Designing a minibinder against a tail assembly chaperone

Target, tail assembly chaperone: MAAKNATPYVHIVEIEGVEKKINLKPFGSVPSGVIRRNRKNPEEGMWEIFEWGAVSEADLAVFDELPLTEVEDLFTAWQEAGQVTVGE

Starting binder: SEIERTLREVSARIRIVWKIFFAIMRTSEGRRALLREAKRLYRRARRLLDRLADRVRGNPRLRRQWIALDQRLALARWMLEYYERELG

This is the structural model for those sequences.
């Protein structure tokens, strides 16, 4: 049974008057390898977390258009969404 | 509901800690003061969460929320330790 597949986190942004979506894998599923490989440079680890999380290259393309303040909002919203609603 | 309110307060503090990390990434000035504030908020969030550990034990949904926040704090600590080394 594949019943516990977590729904992607969907973040909505507006870019140049157009509403776009960024689909990210659930934040709580981030693989330990991302953390381990970037142990000495957590800033680079944070960017690799986004690369891992993006469901598709199209999601990264939208992400790449975001100013840093929007990335900040995305990261905090992504963390706050998620694992606690997936099941008991 | 007091437990759920406290869990939300932990989440809010984690959010501010990450806003501070993004501020550190954006500026060359005042990084040590920003880091000091992030450490203070982290410690407060850590203490609040630890005090709830026994109180969520009997409720699987609250326990899952607790675990998710614990993981988020571990990630914030990783970035905190990095900046402690870099900003010394």
């Amino acid at each position: 049974m594949a019943a516990k597949n977590a729904t992607p986190y969907v973040h909505i942004v507006e870019i140049e008057g157009v509403e776009k979506k960024i689909n990210l894998k659930p934040f709580g599923s981030v693989p330990s390898g991302v953390i381990r490989r970037n142990r000495k440079n957590p800033e680079e680890g944070m960017w690799e977390i986004f690369e891992w999380g993006a469901v598709s290259e199209a999601d990264l393309a939208v992400f790449d258009e975001l100013p840093l303040t929007e990335v900040e909002d995305l990261f905090t919203a992504w963390q706050e969404a998620g694992q606690v609603t997936v099941g008991e | 509901s007091e437990i759920e309110r406290t869990l939300r307060e932990v989440s809010a503090r984690i959010r501010i800690v990450w806003k501070i990390f993004f501020a550190i990434m954006r500026t060359s000035e005042g990084r040590r003061a920003l880091l000091r504030e992030a450490k203070r908020l982290y410690r407060r969030a850590r203490r609040l969460l630890d005090r709830l550990a026994d109180r969520v034990r009997g409720n699987p949904r609250l326990r899952r929320q607790w675990i998710a926040l614990d993981q988020r704090l571990a990630l914030a600590r990783w970035m905190l330790e990095y900046y402690e080394r870099e900003l010394g």

All structures and binding effects here are computed estimates, and none has been measured.

1. Problem: Binder Trp18, in helix 1, rests against target Phe75. True or false: Trp18Leu is predicted to favor binding relative to the starting design. Solution: False; it strongly disfavors predicted binding, so the starting design remains the parent. No reliable binding arrangement emerges. Leucine is also hydrophobic, but probably too small to replace the broad indole ring.

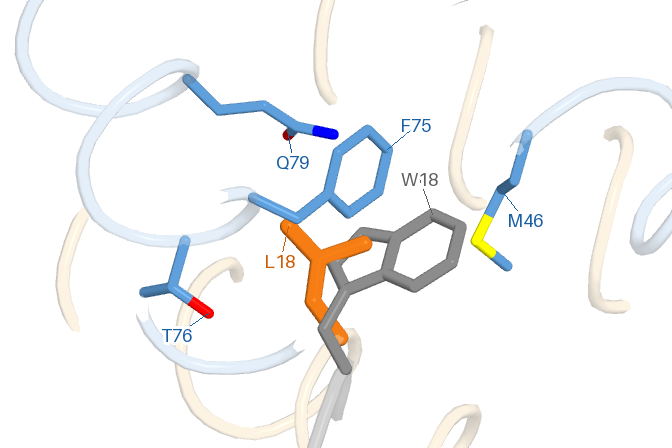
Trp18Leu near target Met46, Phe75, Thr76 and Gln79, with the old side chain gray, the new one orange and target residues blue. Only one of the repeated predictions is pictured each time, with dashes for its possible hydrogen bonds; the text follows the consensus of the predictions, so the two can differ.

2. Problem: Binder Arg85, in helix 3, only grazes target loop residues Arg39 and Lys40. Is the Arg85Lys design predicted to bind more tightly than the parent? Solution: No, binding is essentially unchanged, and the parent stays. Lysine makes no lasting target contact. Exchanging positive side chains at this edge apparently costs little.

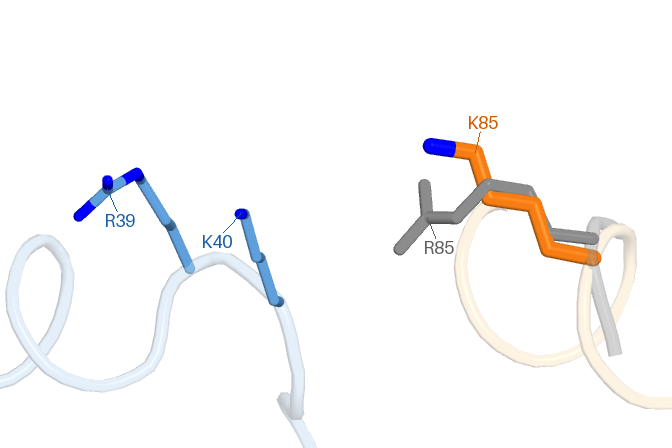
Arg85Lys with target Arg39 and Lys40.

3. Problem: Binder Arg15 touches target Thr76 and forms a salt bridge with Glu80, while binder Lys19 pairs with target Glu72. Binder Arg64 brushes target Val84, and binder Leu75 lies against target Phe27. Do Arg15Lys, Lys19Ile, Arg64Leu and Leu75Pro together improve the modelled fit? Solution: No, predicted binding worsens greatly, and the parent stays. The complex has no dependable arrangement. Proline may disrupt helix 3 and isoleucine cannot form a salt bridge, but the individual effects cannot be separated.

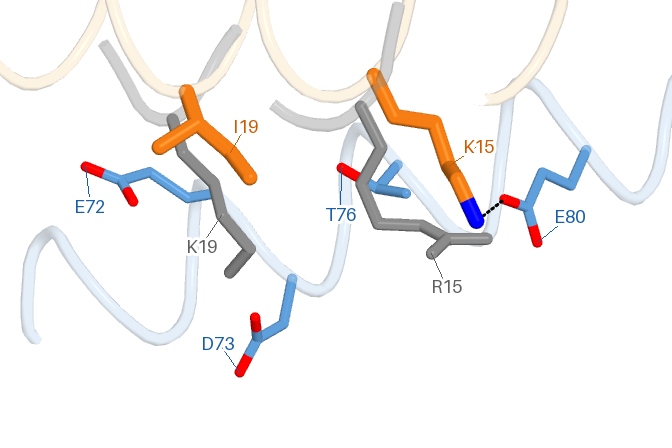
Arg15Lys and Lys19Ile with target Glu72, Asp73, Thr76 and Glu80.

4. Problem: Binder Met79, in helix 3, sits against target Pro42 and Glu43. Does Met79Phe lose or gain predicted affinity? Solution: It gains affinity and becomes the parent. Phenylalanine touches the same residues. Elsewhere, binder Trp18 reaches target Thr76 and binder Leu75 reaches target Phe75, while binder Arg72 stops packing against target Glu80. A flat, nonpolar ring probably covers this patch better than flexible methionine.

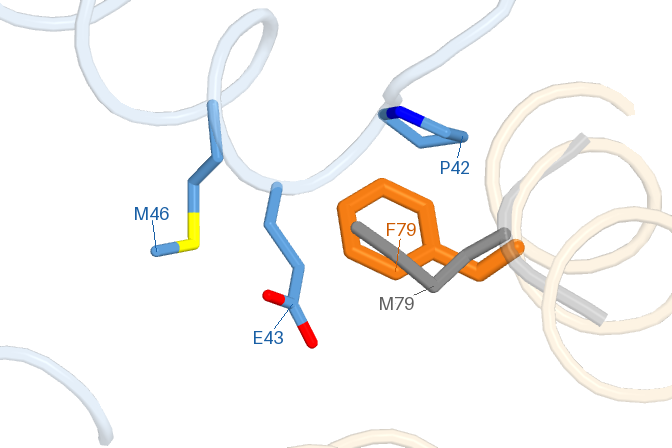
Met79Phe with target Pro42, Glu43 and Met46.

5. Problem: Binder Gln65, in helix 3, hydrogen-bonds to Thr85 in the target's C-terminal tail. If Gln65Leu is introduced, does predicted binding go down? Solution: No, it holds steady, and the parent is retained. Leucine gives up the hydrogen bond and leans on target Gln83, apparently an even trade.

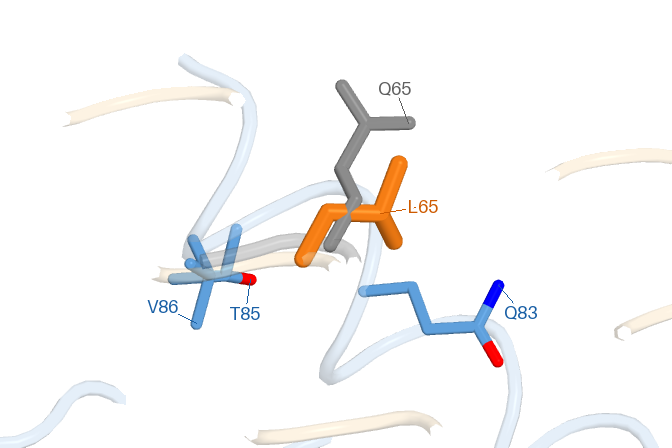
Gln65Leu with target Gln83, Thr85 and Val86.

6. Problem: Binder Phe79 covers target Pro42 and Glu43. True or false: Phe79Tyr is predicted to favor binding. Solution: False; it disfavors predicted binding, so phenylalanine stays. Tyrosine still touches Pro42 and hydrogen-bonds to its backbone, but leaves Glu43. Binder Arg72 loses a hydrogen bond to target Gln83, while binder Glu4 gains contact with target Val86. Accommodating the hydroxyl may cost more than its new bond returns.

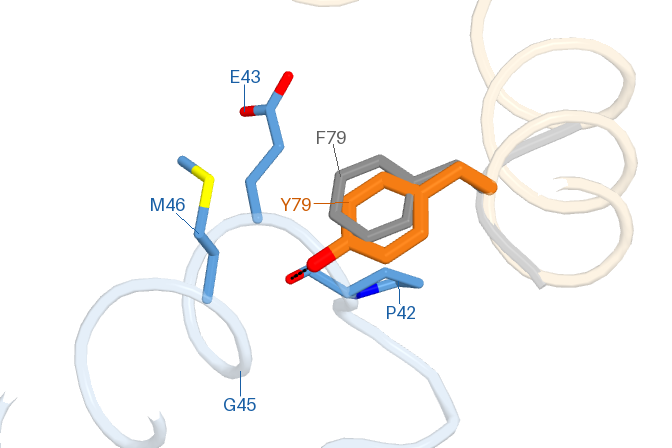
Phe79Tyr with target Pro42, Glu43, Gly45 and Met46.

7. Problem: Binder Ser11 skims target Glu80 and Val86, binder Phe21 and Leu62 make no consistent target contact, and binder Gln65 bonds to target Thr85. Is a design with Ser11Asn, Phe21Ile, Leu62Lys and Gln65Leu predicted to bind more tightly? Solution: Yes, and all four substitutions enter the parent. Asn11 hydrogen-bonds to target Glu80 and Gln83, Leu65 meets target Gln83 and Val86, and Lys62 brushes Val86. Ile21 makes no regular contact, and binder Trp18 leaves target Thr76. The new polar bonds may help, but no substitution can claim the gain, and Gln65Leu alone was neutral.

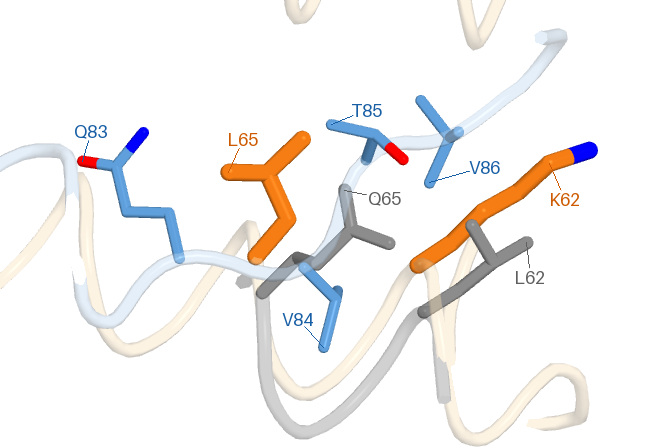
Gln65Leu and Leu62Lys with target Gln83, Val84, Thr85 and Val86.

8. Problem: Binder Ala68, in helix 3, touches target Gln83. Does Ala68Gln improve complementarity in the model? Solution: Yes, predicted binding improves, and this design becomes the parent. Glutamine keeps that contact and hydrogen-bonds to the backbone of target Gly82 and Val84. Binder Arg61 also gains a hydrogen bond to target Thr85. The amide probably secures exposed backbone where the target's last helix gives way to its tail, which alanine's methyl group cannot do.

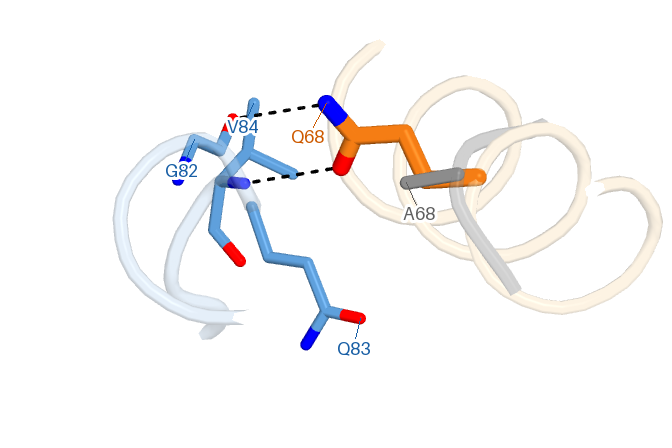
Ala68Gln with target Gly82, Gln83 and Val84.

9. Problem: Binder Glu4 lies along target Val86, Gly87 and Glu88, bonding to the Glu88 backbone. Binder Arg15 and Lys19 form salt bridges with target Glu80 and Glu72, respectively. Binder Phe22 nestles among target Met46, Leu68, Val71, Glu72 and Phe75. Do Glu4Gln, Arg15Leu, Lys19Pro and Phe22Met together lose or gain predicted affinity? Solution: They lose a great deal, and the parent stays. The binder shifts, and both salt bridges vanish. Gln4 bonds to the backbone of target Val86 and Gly87, Leu15 meets target Gln83, Pro19 has no stable partner, and Met22 touches only target Phe75 and Thr76. Binder Asn11 trades its usual partners for target Val84. Lost charges, a missing ring and proline within helix 1 could all contribute.

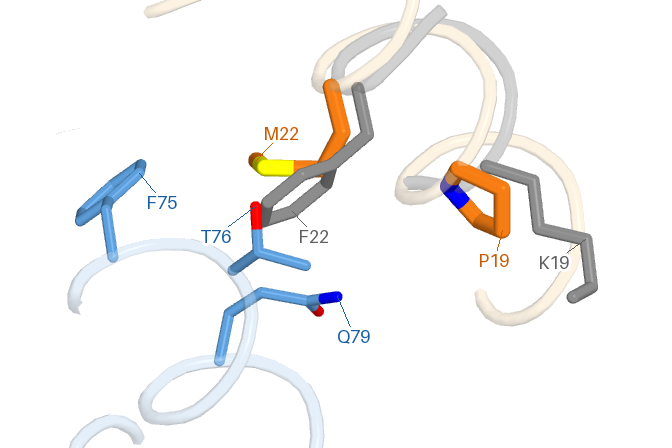
Phe22Met and Lys19Pro with target Phe75, Thr76 and Gln79, the old binder laid onto the new pose.

10. Problem: Binder Arg8, in helix 1, has no persistent target contact. Does introducing Arg8Lys lower predicted binding? Solution: No, it holds steady, and the parent is kept. Lysine merely grazes target Val86, suggesting that neither side chain contributes much.

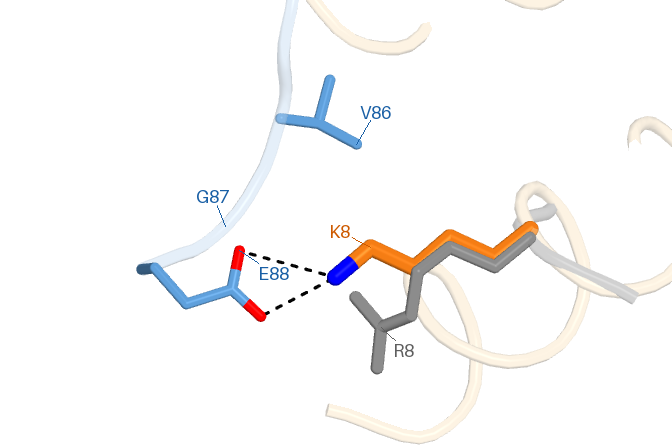
Arg8Lys with target Val86, Gly87 and Glu88.

11. Problem: Binder Glu4 holds the end of the target's tail, binder Arg61 bonds to target Thr85, and binder Gln68 bonds to the backbone of target Gly82 and Val84. Binder Tyr82 covers target Asn41, Pro42 and Glu43. True or false: Glu4Ala, Arg61Ala, Gln68Ala and Tyr82Ser together favor predicted binding. Solution: False; they disfavor it, and the parent stands. The alanines lose the hydrogen bonds and only skim the tail, while Ser82 retains just Pro42. Reversing the helpful Ala68Gln substitution probably matters, though this design does not isolate it.

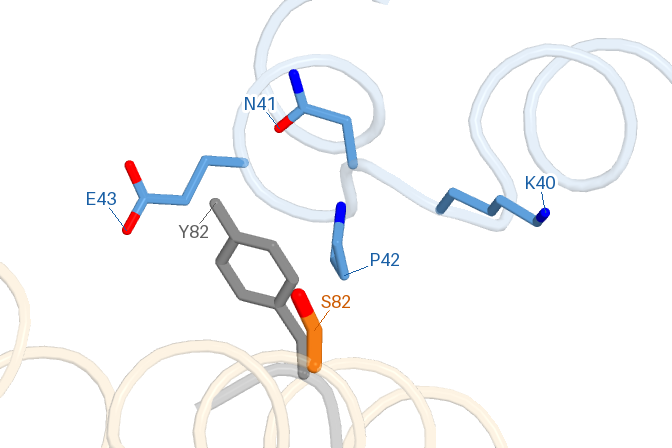
Tyr82Ser with target Lys40, Asn41, Pro42 and Glu43.

12. Problem: Binder Leu65 rests on target Gln83 and Val86. Is the Leu65Val design predicted to bind more tightly? Solution: No; binding is weaker, so leucine stays. Valine touches target Val84 and Val86 and makes a backbone hydrogen bond with Gln83. Other contacts form nearby, but binder Asn11 loses its bonds to target Glu80 and Gln83. Shorter than leucine or glutamine and less suited to a helix, valine may reposition the tail unfavorably.

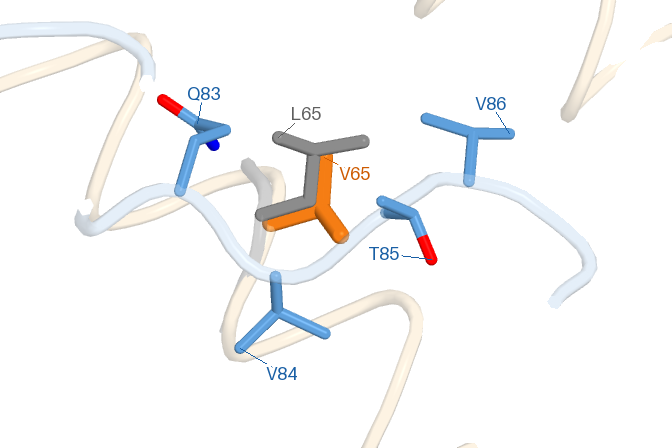
Leu65Val with target Gln83, Val84, Thr85 and Val86.

13. Problem: In the current parent, binder Phe79 spans target Pro42, Glu43 and Met46. Does Phe79Ile improve the modelled fit? Solution: No, predicted binding worsens sharply, and the parent is unchanged. Isoleucine keeps only Pro42. Binder Trp78 loses its bond to the target Arg39 backbone, and binder Tyr83 stops packing against target Glu43, although binder Leu75 reaches target Ile49. Branching close to the backbone probably fits this patch poorly and unsettles its neighbors.

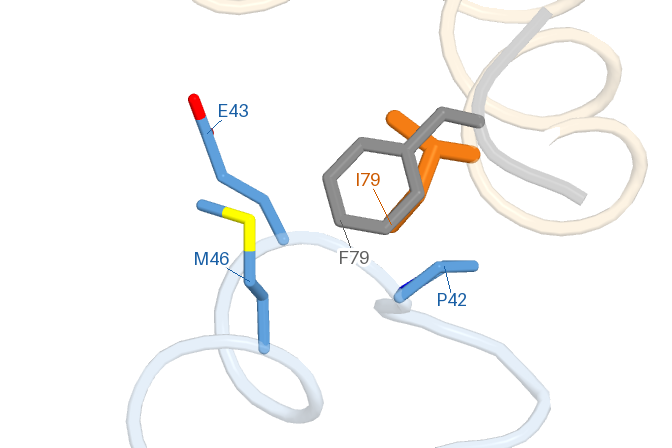
Phe79Ile with target Pro42, Glu43 and Met46.

14. Problem: Binder Phe79 again starts against target Pro42, Glu43 and Met46. Does Phe79Val lose or gain predicted affinity? Solution: It loses affinity, and phenylalanine is retained. Valine touches only Met46, while binder Trp18 and Leu75 pick up target Met46 and Ile49, respectively. Hydrophobicity without a ring's reach seems insufficient. The contacts do not clearly explain why valine suffers less than isoleucine.

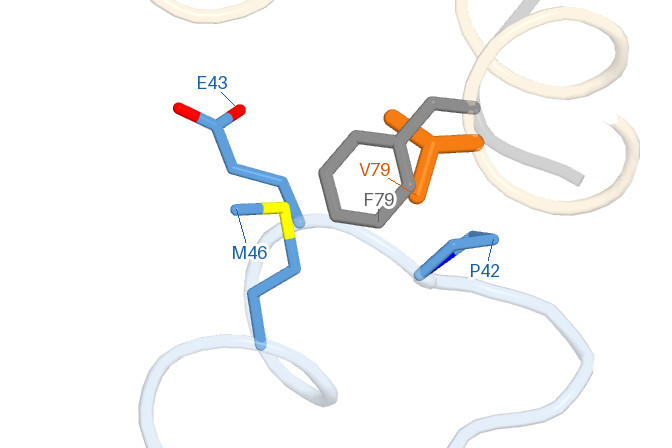
Phe79Val with target Pro42, Glu43 and Met46.

15. Problem: Binder Arg61, in helix 3, hydrogen-bonds to both the backbone and side chain of target Thr85. If Arg61His is introduced, does predicted binding drop? Solution: No, it holds steady, and the parent stays. Histidine preserves the backbone bond and settles against target Val84, while binder Lys62 leaves target Val86. The retained bond and new packing may offset the losses.

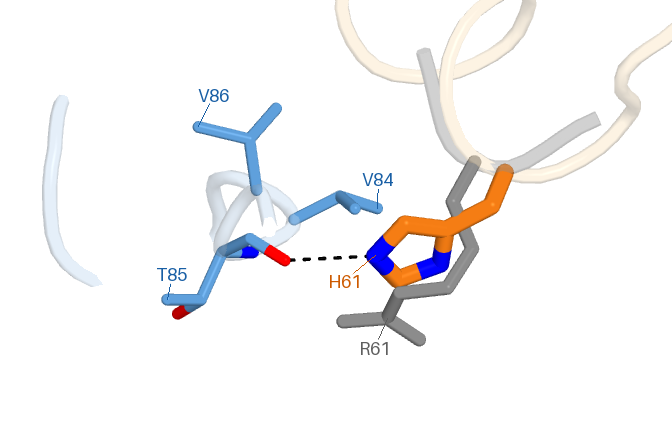
Arg61His with target Val84, Thr85 and Val86.

16. Problem: Binder Glu4, early in helix 1, contacts target Val86 through Glu88 and bonds to the Glu88 backbone. True or false: Glu4Ser is predicted to favor binding. Solution: False; predicted binding is about the same, so glutamate stays. Serine loses the packing but bonds to the target Gly87 backbone. The tail's tip may be flexible enough to accept either polar partner.

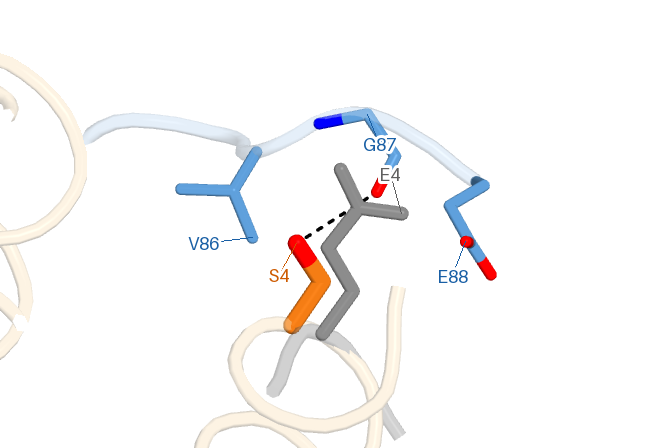
Glu4Ser with target Val86, Gly87 and Glu88.

17. Problem: Binder Asn11, in helix 1, hydrogen-bonds to target Glu80 and Gln83. Is the Asn11His design predicted to bind more tightly? Solution: No, binding is essentially unchanged, and the parent is kept. Histidine bonds to the same partners, with some contacts rearranging around binder Lys19 and Arg72. Its ring nitrogens apparently stand in for the amide.

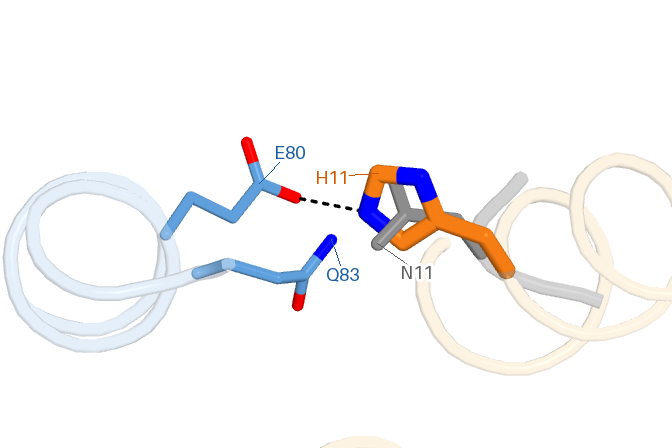
Asn11His with target Glu80 and Gln83.

The best design overall is design 8, carrying Ser11Asn, Phe21Ile, Leu62Lys, Gln65Leu, Ala68Gln and Met79Phe. It is predicted to bind far better than the starting design, with a confidently modelled interface.

Final binder: SEIERTLREVNARIRIVWKIIFAIMRTSEGRRALLREAKRLYRRARRLLDRLADRVRGNPRKRRLWIQLDQRLALARWFLEYYERELG

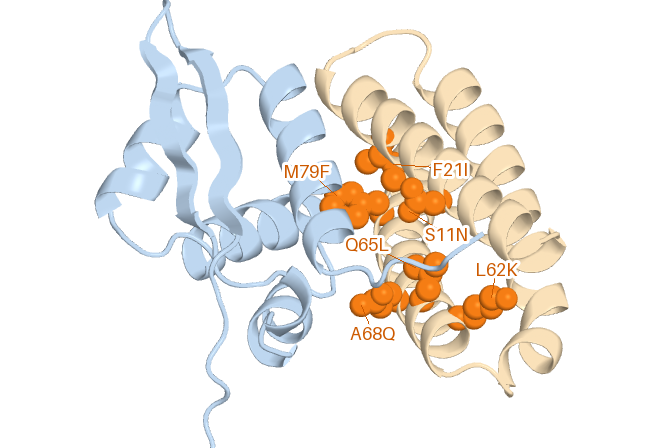
The final complex, with the target pale blue, the binder pale orange and side chains that differ from the start as orange spheres.

The predictions favor large nonpolar side chains against the target's helices: binder Trp18 on target Phe75, and binder Phe79 on target Pro42, Glu43 and Met46. Binder Phe22, Met25, Leu75, Trp78, Tyr82 and Tyr83 extend this surface, while binder Arg15, Lys19, Arg26 and Arg72 supply positive partners for target Glu72 and Glu80. None of these supporting residues is tested alone.

Along the target's tail, the predictions favor hydrogen bonding, most clearly from binder Gln68 to the backbone, with Leu65 packing alongside. Binder positions 4, 11 and 61 accept the alternative polar residues that preserve a bond, and peripheral positions 8 and 85 take lysine or arginine.

On the binder, the predictions argue against leucine at 18, valine at 65, and tyrosine, isoleucine or valine at 79. Helix prolines and lost salt bridges also look best avoided, although that evidence comes only from combined substitutions.